# Minibinder variants against a peptidase M15C domain-containing protein

The target was a bacterial peptidase M15C domain-containing protein, possibly just one domain of it. The binding site spanned a strand, a neighbouring helix and the C-terminal tail, and the binder was a helical protein of 86 residues.

Target sequence: MDYFDRTILPKKSEMNPGVSSPKNTFMKEILGEPVVGGKYDPNGHGTPINNPVFKEQTATLDVGPFKATGLKVALASLIKVMTAVQHSQPELYKILRSDGMLVARFTKIRQPDGSLKIGPGISNHSWGTAIDIKLLEVTDRQGDGKVLRGLLALSPFFSQFGWYWGAEFPVEDSMHFEVSQEQLAKWNSAGLLKK

Starting binder: MRFSKEFFEDGRGLREFQRRGLIPAFFRFLDADDDEESLDRVFREVASWPFESAELFLDFLEFLGFPSPAEKRFVRRLRRLVERRR

Folding the sequences together gives this model.
């Protein structure tokens, strides 16, 4: 399999069974706001996190194929994902790279004309529960209806551990994976999150 | 703590977990959430390991520092065991 070949995305009805993308109100309820007062950079660049209760729940560690900074429980889940990939598809594992995990910012959504709409939503990257995956230095273009075969092959491993694949977004983002609302609710009920 | 923060940040910790076969117990710990029975089963397994493996497991959990009361009790219990064996 050439992981760098592009293919047509699966039907949206086949993606993310049993899991949903968490809404901003839910994330604020369980983890608080990463940037106190919600004063994110208006151009969609990262803003330093400054909520101390949230910040102490973040860490930097190598999760197998790369180092990431994120929410501790999400990093631990990511170790499970990457361990499963390493076991089942070692050649895919070797080419996995991070294109960012914890970044406190507004959403960026590609428009039909190629421009980026900034906000008004807050990206789930702001809570360190979302990660963008590239294959070596090759990224996947948002909104083109296609996906790198390597990202398609990767998606079941994330689904196995309660992550939501951004390919199902209205403007698909096939390099984006985030912890689902359902998984976060389970962690919150178990006392693994603090506000 | 015998193993440094940098040991876990730069991947040496995870590689050592893999080399020593600690990953399955680590995942069972993570899967236990707040279930005390599941945590007790993991503790009994870790308590049966060679000292350095139990020490490494403790240090990684302390590096992560999860806020759950059940997991904090597990870590305190394991810390006492490791300290007795030193």
């Amino acid at each position: 399999m050439d992981y760098f070949d592009r293919t047509i995305l699966p039907k949206k009805s086949e993606m993310n069974p049993g899991v949903s993308s968490p809404k901003n109100t839910f994330m604020k309820e369980i983890l608080g706001e990463p940037v106190v007062g919600g004063k994110y950079d208006p151009n969609g660049h990262g803003t330093p996190i400054n909520n101390p209760v949230f910040k102490e729940q973040t860490a930097t560690l190598d999760v197998g194929p790369f180092k990431a900074t994120g929410l501790k429980v999400a990093l631990a889940s990511l170790i499970k994902v990457m361990t499963a990939v390493q076991h089942s598809q070692p050649e895919l594992y070797k080419i996995l790279r991070s294109d960012g995990m914890l970044v406190a910012r507004f959403t960026k959504i590609r428009q039909p004309d190629g421009s980026l709409k900034i906000g008004p939503g807050i990206s789930n990257h702001s809570w360190g529960t979302a990660i963008d995956i590239k294959l070596l230095e090759v990224t996947d273009r948002q909104g083109d209806g296609k996906v790198l075969r390597g990202l398609l092959a990767l998606s079941p491993f994330f689904s196995q551990f309660g992550w939501y694949w951004g390919a199902e977004f209205p403007v698909e983002d096939s390099m984006h994976f985030e912890v689902s609302q359902e998984q976060l609710a389970k962690w919150n009920s178990a006392g693994l999150l603090k506000k | 703590m015998r193993f440094s923060k940098e040991f876990f940040e730069d991947g040496r910790g995870l590689r050592e977990f893999q080399r020593r076969g600690l990953i399955p117990a680590f995942f069972r710990f993570l899967d236990a959430d707040d279930d005390e029975e599941s945590l007790d089963r993991v503790f009994r397994e870790v308590a049966s390991w060679p000292f350095e493996s139990a020490e490494l497991f403790l240090d990684f959990l302390e590096f992560l520092g999860f806020p759950s009361p059940a997991e904090k009790r597990f870590v305190r219990r394991l810390r006492r065991l490791v300290e007795r064996r030193r």

All structures and binding changes described here were predicted by computer, not measured.

## R41P

The first variant made the change R41P in the binder's fourth helix, where the arginine had no lasting contact with the target. The result was predicted to be a better binder than the starting design, and it was carried forward.

The proline made no steady contact either, but binder F66 now reached target L192, and binder P67 reached target L193 and K194. Binder D33 left target A190. Proline restricts the backbone, so it may have acted indirectly on how the binder sat.

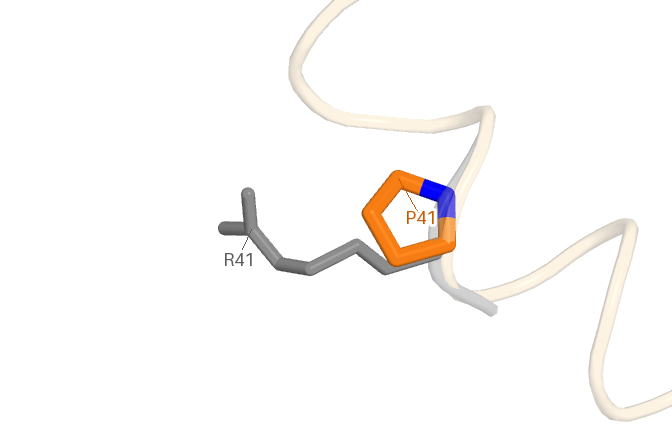
R41P, with no target residue near enough to draw; close-ups show the old side chain in gray, the new in orange and target residues in blue. Only one of the repeated predictions is pictured each time, with dashes for its possible hydrogen bonds; the text counts only contacts that most of the models share.

## L14F

Binder L14, in the second helix, lay against target V63 and I79. With L14F, the binder was expected to bind far less avidly than the best design so far.

No reliable bound structure emerged. Phenylalanine is hydrophobic too, but its rigid ring probably fitted this aliphatic patch poorly.

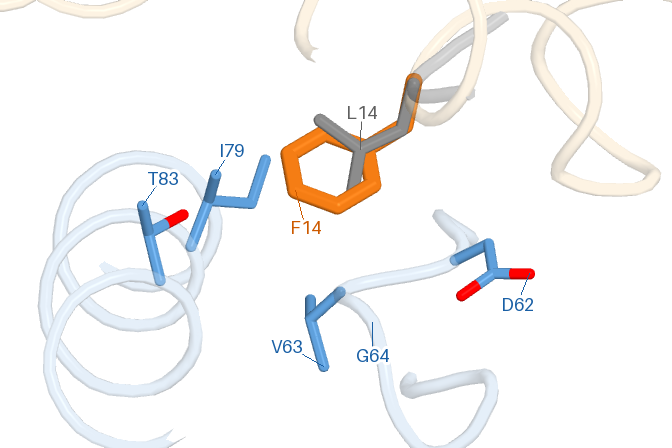
L14F with target D62, V63, G64, I79 and T83.

## F60K

F60K replaced a ring in the binder's fifth helix that rested on target L61. The prediction placed it far below the best design so far.

Its position on the target was uncertain. Lysine presumably gave up hydrophobic packing while bringing a charge to a nonpolar surface.

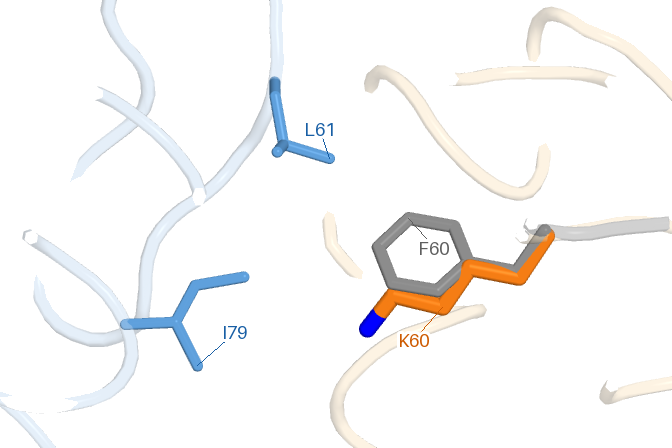
F60K placed on the earlier design's pose, with target L61 and I79.

## L30Y

Binder L30, in the third helix, touched A76 and K80 on the target helix. On this prediction, L30Y would make binding much weaker.

The tyrosine held no steady contact, and binder L14, D34 and F63 lost target I79, A190 and A59 respectively. A small alanine lets a facing helix approach closely, and the larger ring may have prevented that.

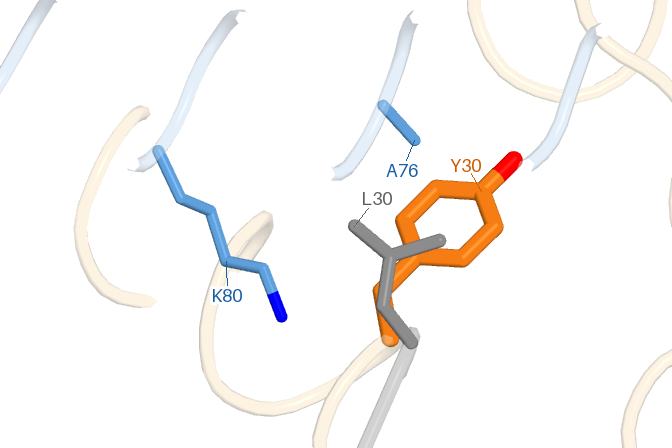
L30Y with target A76 and K80.

## L64I

L64I altered a residue in the binder's fifth helix whose backbone hydrogen-bonded to target K72. In the model, the binder bearing it badly underperformed the best design so far.

The complex could not be placed with confidence. Isoleucine branches closer to the backbone and favors helices less, which may have disturbed the geometry of that bond.

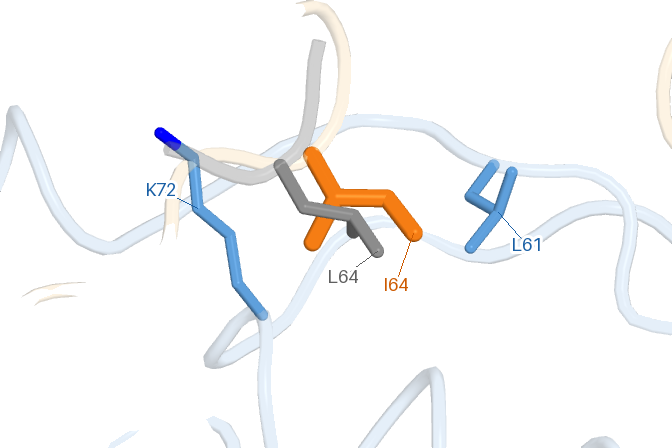
L64I placed on the earlier design's pose, with target L61 and K72.

## F63V/S68K

Binder F63 covered A59 and L61 on the target strand, while binder S68, in a loop, touched target G191 and shared a backbone hydrogen bond with it. One would expect the F63V/S68K variant to bind far more weakly than the best design so far.

No dependable arrangement was found. Valine may have been too short, or lysine too long, but the two effects could not be separated.

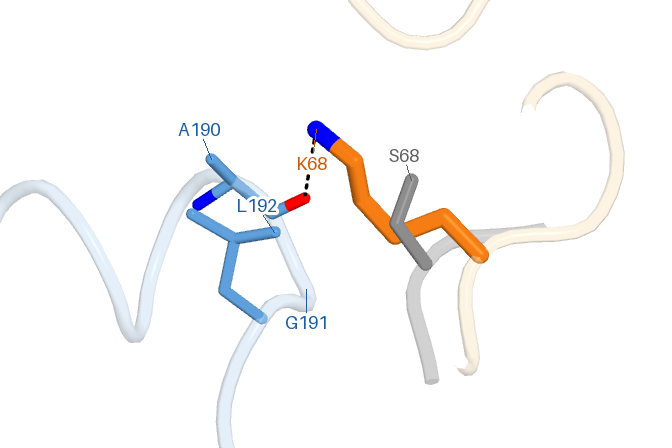
S68K with target A190, G191 and L192.

## F27D/D34I

Binder F27, in the third helix, lay across target I79, K80 and T83, and binder loop residue D34 touched target A190. F27D/D34I was modelled as a much poorer binder than the best design so far.

The model settled on no clear binding mode. Trading a broad hydrophobic ring for a short acid was a plausible cause, although neither change was tested alone.

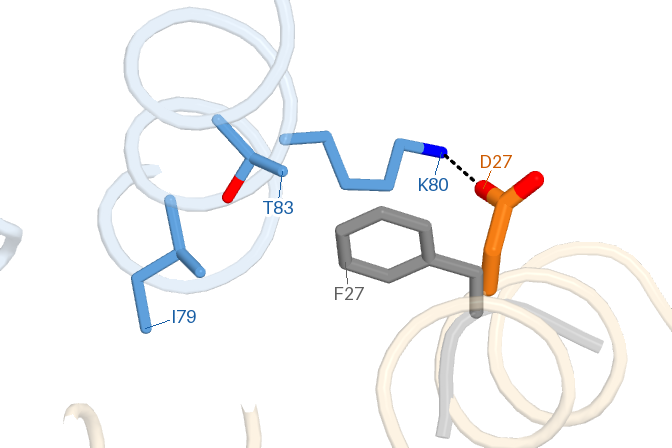
F27D with target I79, K80 and T83.

## D34W/L64Y

D34W/L64Y put large aromatics in place of the binder's aspartate at target A190 and its leucine bonded through the backbone to target K72. With both, the binder was predicted to bind far less avidly than the best design so far.

The docking was again unreliable. Either ring could have crowded the interface, so neither could be singled out.

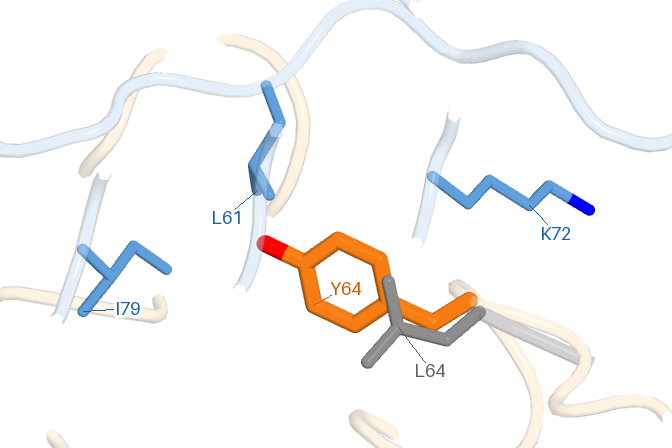
L64Y placed on the earlier design's pose, with target L61, K72 and I79.

## L14M

L14M exchanged the binder leucine beside target V63 and I79 for methionine. The calculation ranked it far below the best design so far.

No trustworthy complex formed. Methionine is similar in volume but longer and more flexible. Together with L14F, this suggested that leucine's shape mattered beyond its hydrophobicity.

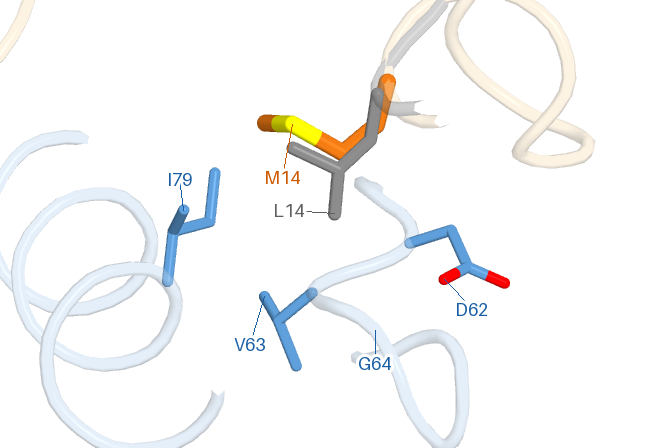
L14M placed on the earlier design's pose, with target D62, V63, G64 and I79.

## D34F

D34F changed the binder's loop aspartate that touched target A190. On this prediction it would make binding stronger, and it joined R41P in the best design so far.

The phenylalanine packed against target L192 instead, a leucine that probably suited a nonpolar partner better than an acid. The improvement came even though binder L14 lost target I79 and binder S68 lost its packing on target G191.

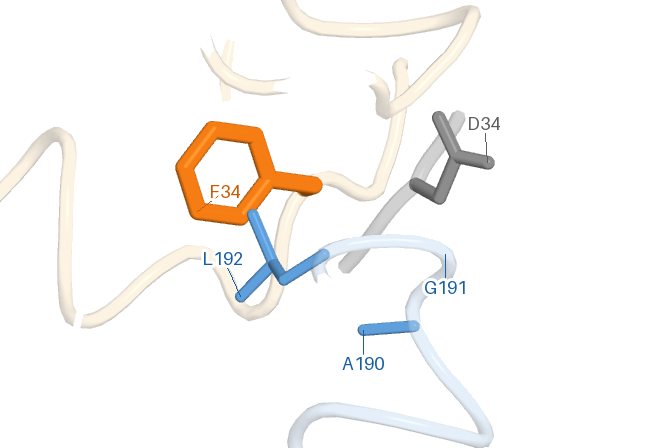
D34F with target A190, G191 and L192.

## D31N

Binder D31, in the third helix, formed a salt bridge with target K80. The binder bearing D31N was computed to fall far short of the best design so far.

Its placement was left unresolved. Asparagine keeps nearly the same shape without the charge, which pointed to the ion pair as the important feature.

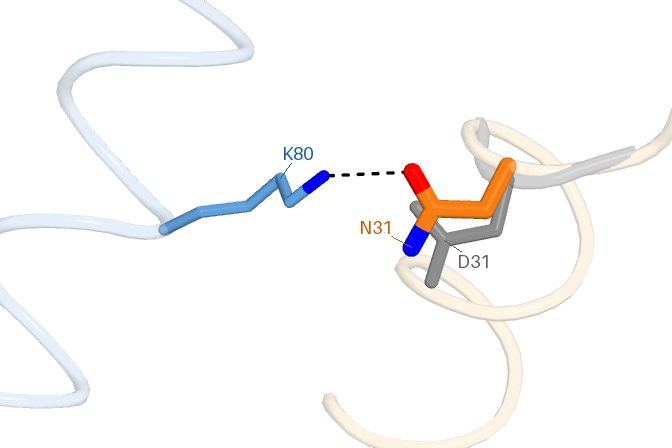
D31N with target K80.

## F60Y

F60Y added a hydroxyl to the binder ring that contacted target L61. One would expect this variant to bind much more weakly than the best design so far.

No convincing pose was obtained. Like lysine earlier, tyrosine brought a polar tip, which this nonpolar spot apparently could not accommodate.

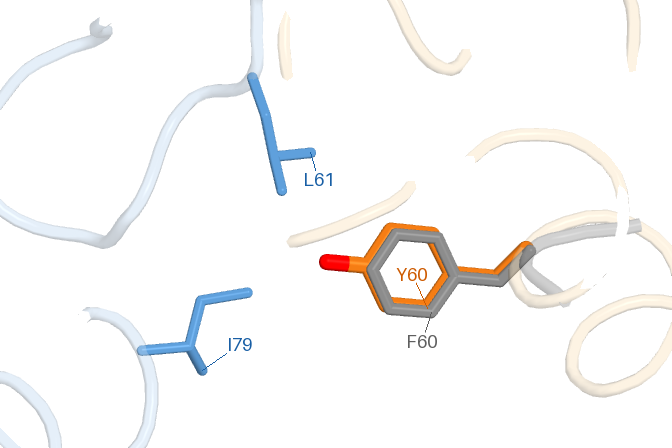
F60Y placed on the earlier design's pose, with target L61 and I79.

## R12S/W49L

R12S/W49L changed binder residues in the second helix and in a loop, neither in regular contact with the target. This was predicted to be a poorer binder than the best design so far.

The new residues also stayed clear of the target, so the contacts did not explain the decline.

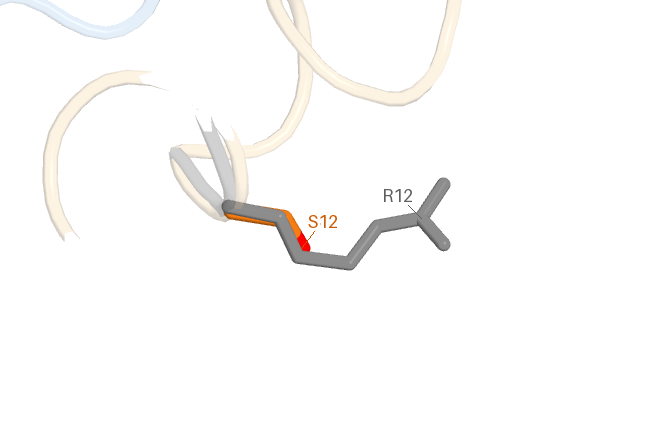
R12S, with no target residue near enough to draw.

## F34M/E71F

Binder F34 rested on target L192, while binder E71, in the sixth helix, had no persistent target contact. With F34M/E71F, the binder was predicted to bind more avidly than the best design so far. Both changes were kept, alongside R41P.

M34 touched both target A190 and L192, and binder S68 regained its packing on target G191. F71 made no steady contact. Flexible methionine may have followed the tail's contour better, but the credit belonged to the pair.

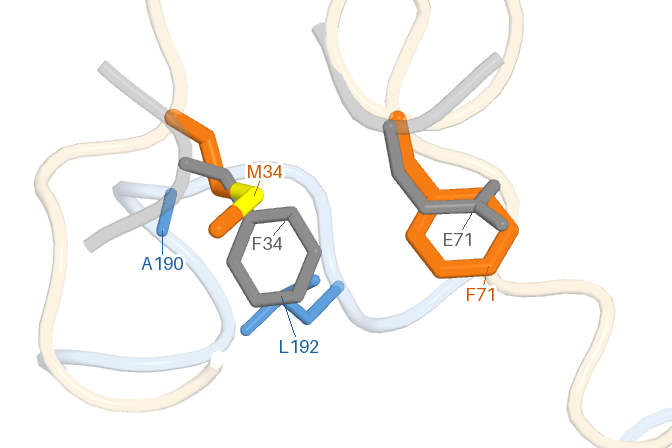
F34M/E71F with target A190 and L192.

## L14F/I23T

Binder L14 now touched only target V63, and I23, in the binder's third helix, had no stable contact. Modelling of L14F/I23T put it far below the best design so far.

F14 reached target V63, G64 and I79, binder F26 met target A76, and T23 stayed off the target. However, binder E9 lost its backbone hydrogen bond with target D62. The ring may have displaced the binder from the strand, consistent with L14F alone, though I23T could have contributed.

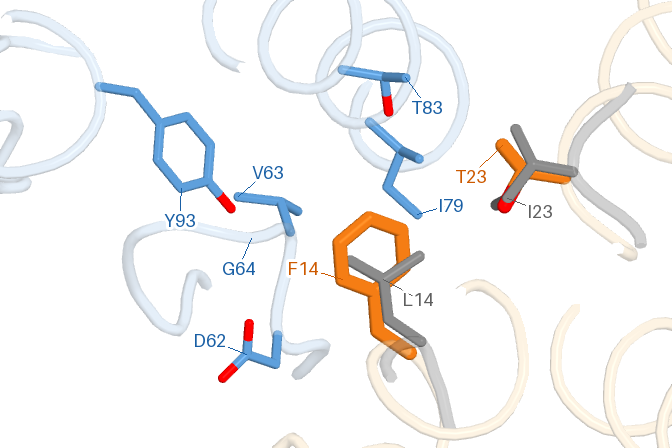
L14F/I23T with target D62, V63, G64, I79, T83 and Y93.

## L14F/L64W

L14F/L64W enlarged two binder leucines, one touching target V63 and the other bonded through its backbone to target K72. On this prediction, binding would be much weaker.

F14 shifted to target I79, and W64 spread over target L61, K72, L75 and A76 without the hydrogen bond. Binder F8 and E9 lost their backbone bonds to target D62, and E9 also left target T60. The added bulk seemed to pry the binder off the strand, though the share of each change was unknown.

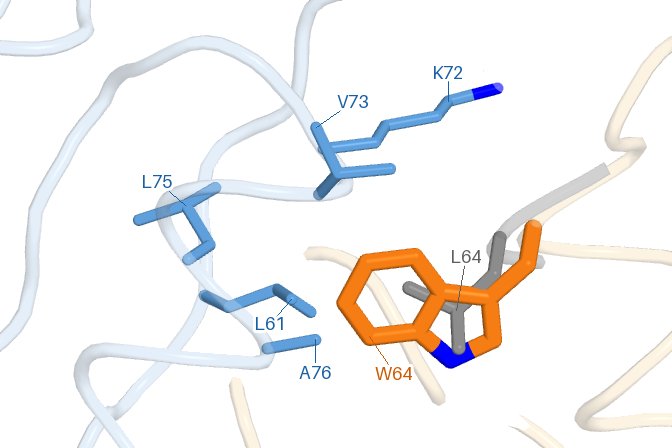
L64W with target L61, K72, V73, L75 and A76.

## F27Y

F27Y added a hydroxyl to the binder ring lying across target I79, K80 and T83. The binder bearing it was predicted to underperform the best design so far.

Y27 kept target K80 and hydrogen-bonded to target T83, and binder F26 picked up target A76, but the ring lost target I79. The new polar bond apparently did not repay the lost hydrophobic packing.

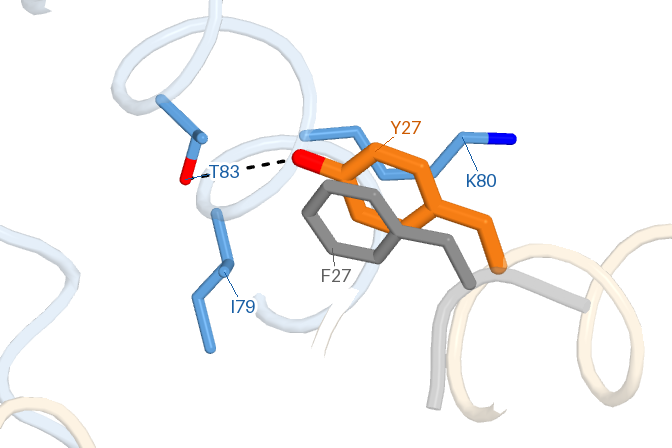
F27Y with target I79, K80 and T83.

## The overall best design

The best design was D34M/R41P/E71F relative to the start. It was predicted to bind far better than the starting binder, with a confidently modelled interface.

Final binder: MRFSKEFFEDGRGLREFQRRGLIPAFFRFLDADMDEESLDPVFREVASWPFESAELFLDFLEFLGFPSPAFKRFVRRLRRLVERRR

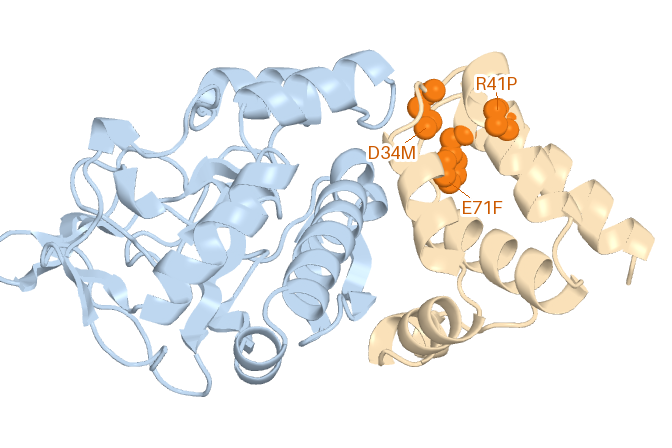
The final complex, with the target in pale blue, the binder in pale orange and side chains that differ from the start as orange spheres.

## What the predictions favor against this target

Along the target strand and adjoining loop, the predictions favored backbone hydrogen bonds from binder F8 and E9 to target D62, leucine at binder 14 against target V63, and phenylalanine at binder 60 against target L61. Binder F63 also covered target A59 and L61, though it was never changed alone.

On the target helix, they favored phenylalanine at binder 27, leucine at 30 and a negative charge at 31, all around target K80. Leucine was also preferred at binder 64, whose backbone bonded to target K72.

At the target's tail, they favored a hydrophobic side chain at binder 34 reaching target L192: phenylalanine on its own evidence, or methionine together with E71F. Binder F66, P67 and S68 completed this edge. Binder P41 helped without direct contact.

The changes to avoid were rings in place of the interface leucines, polar tips on binder F27 or F60, and loss of the salt bridge. Even L14M and L64I fared badly, and extra contacts did not help variants that lost backbone bonding to target D62.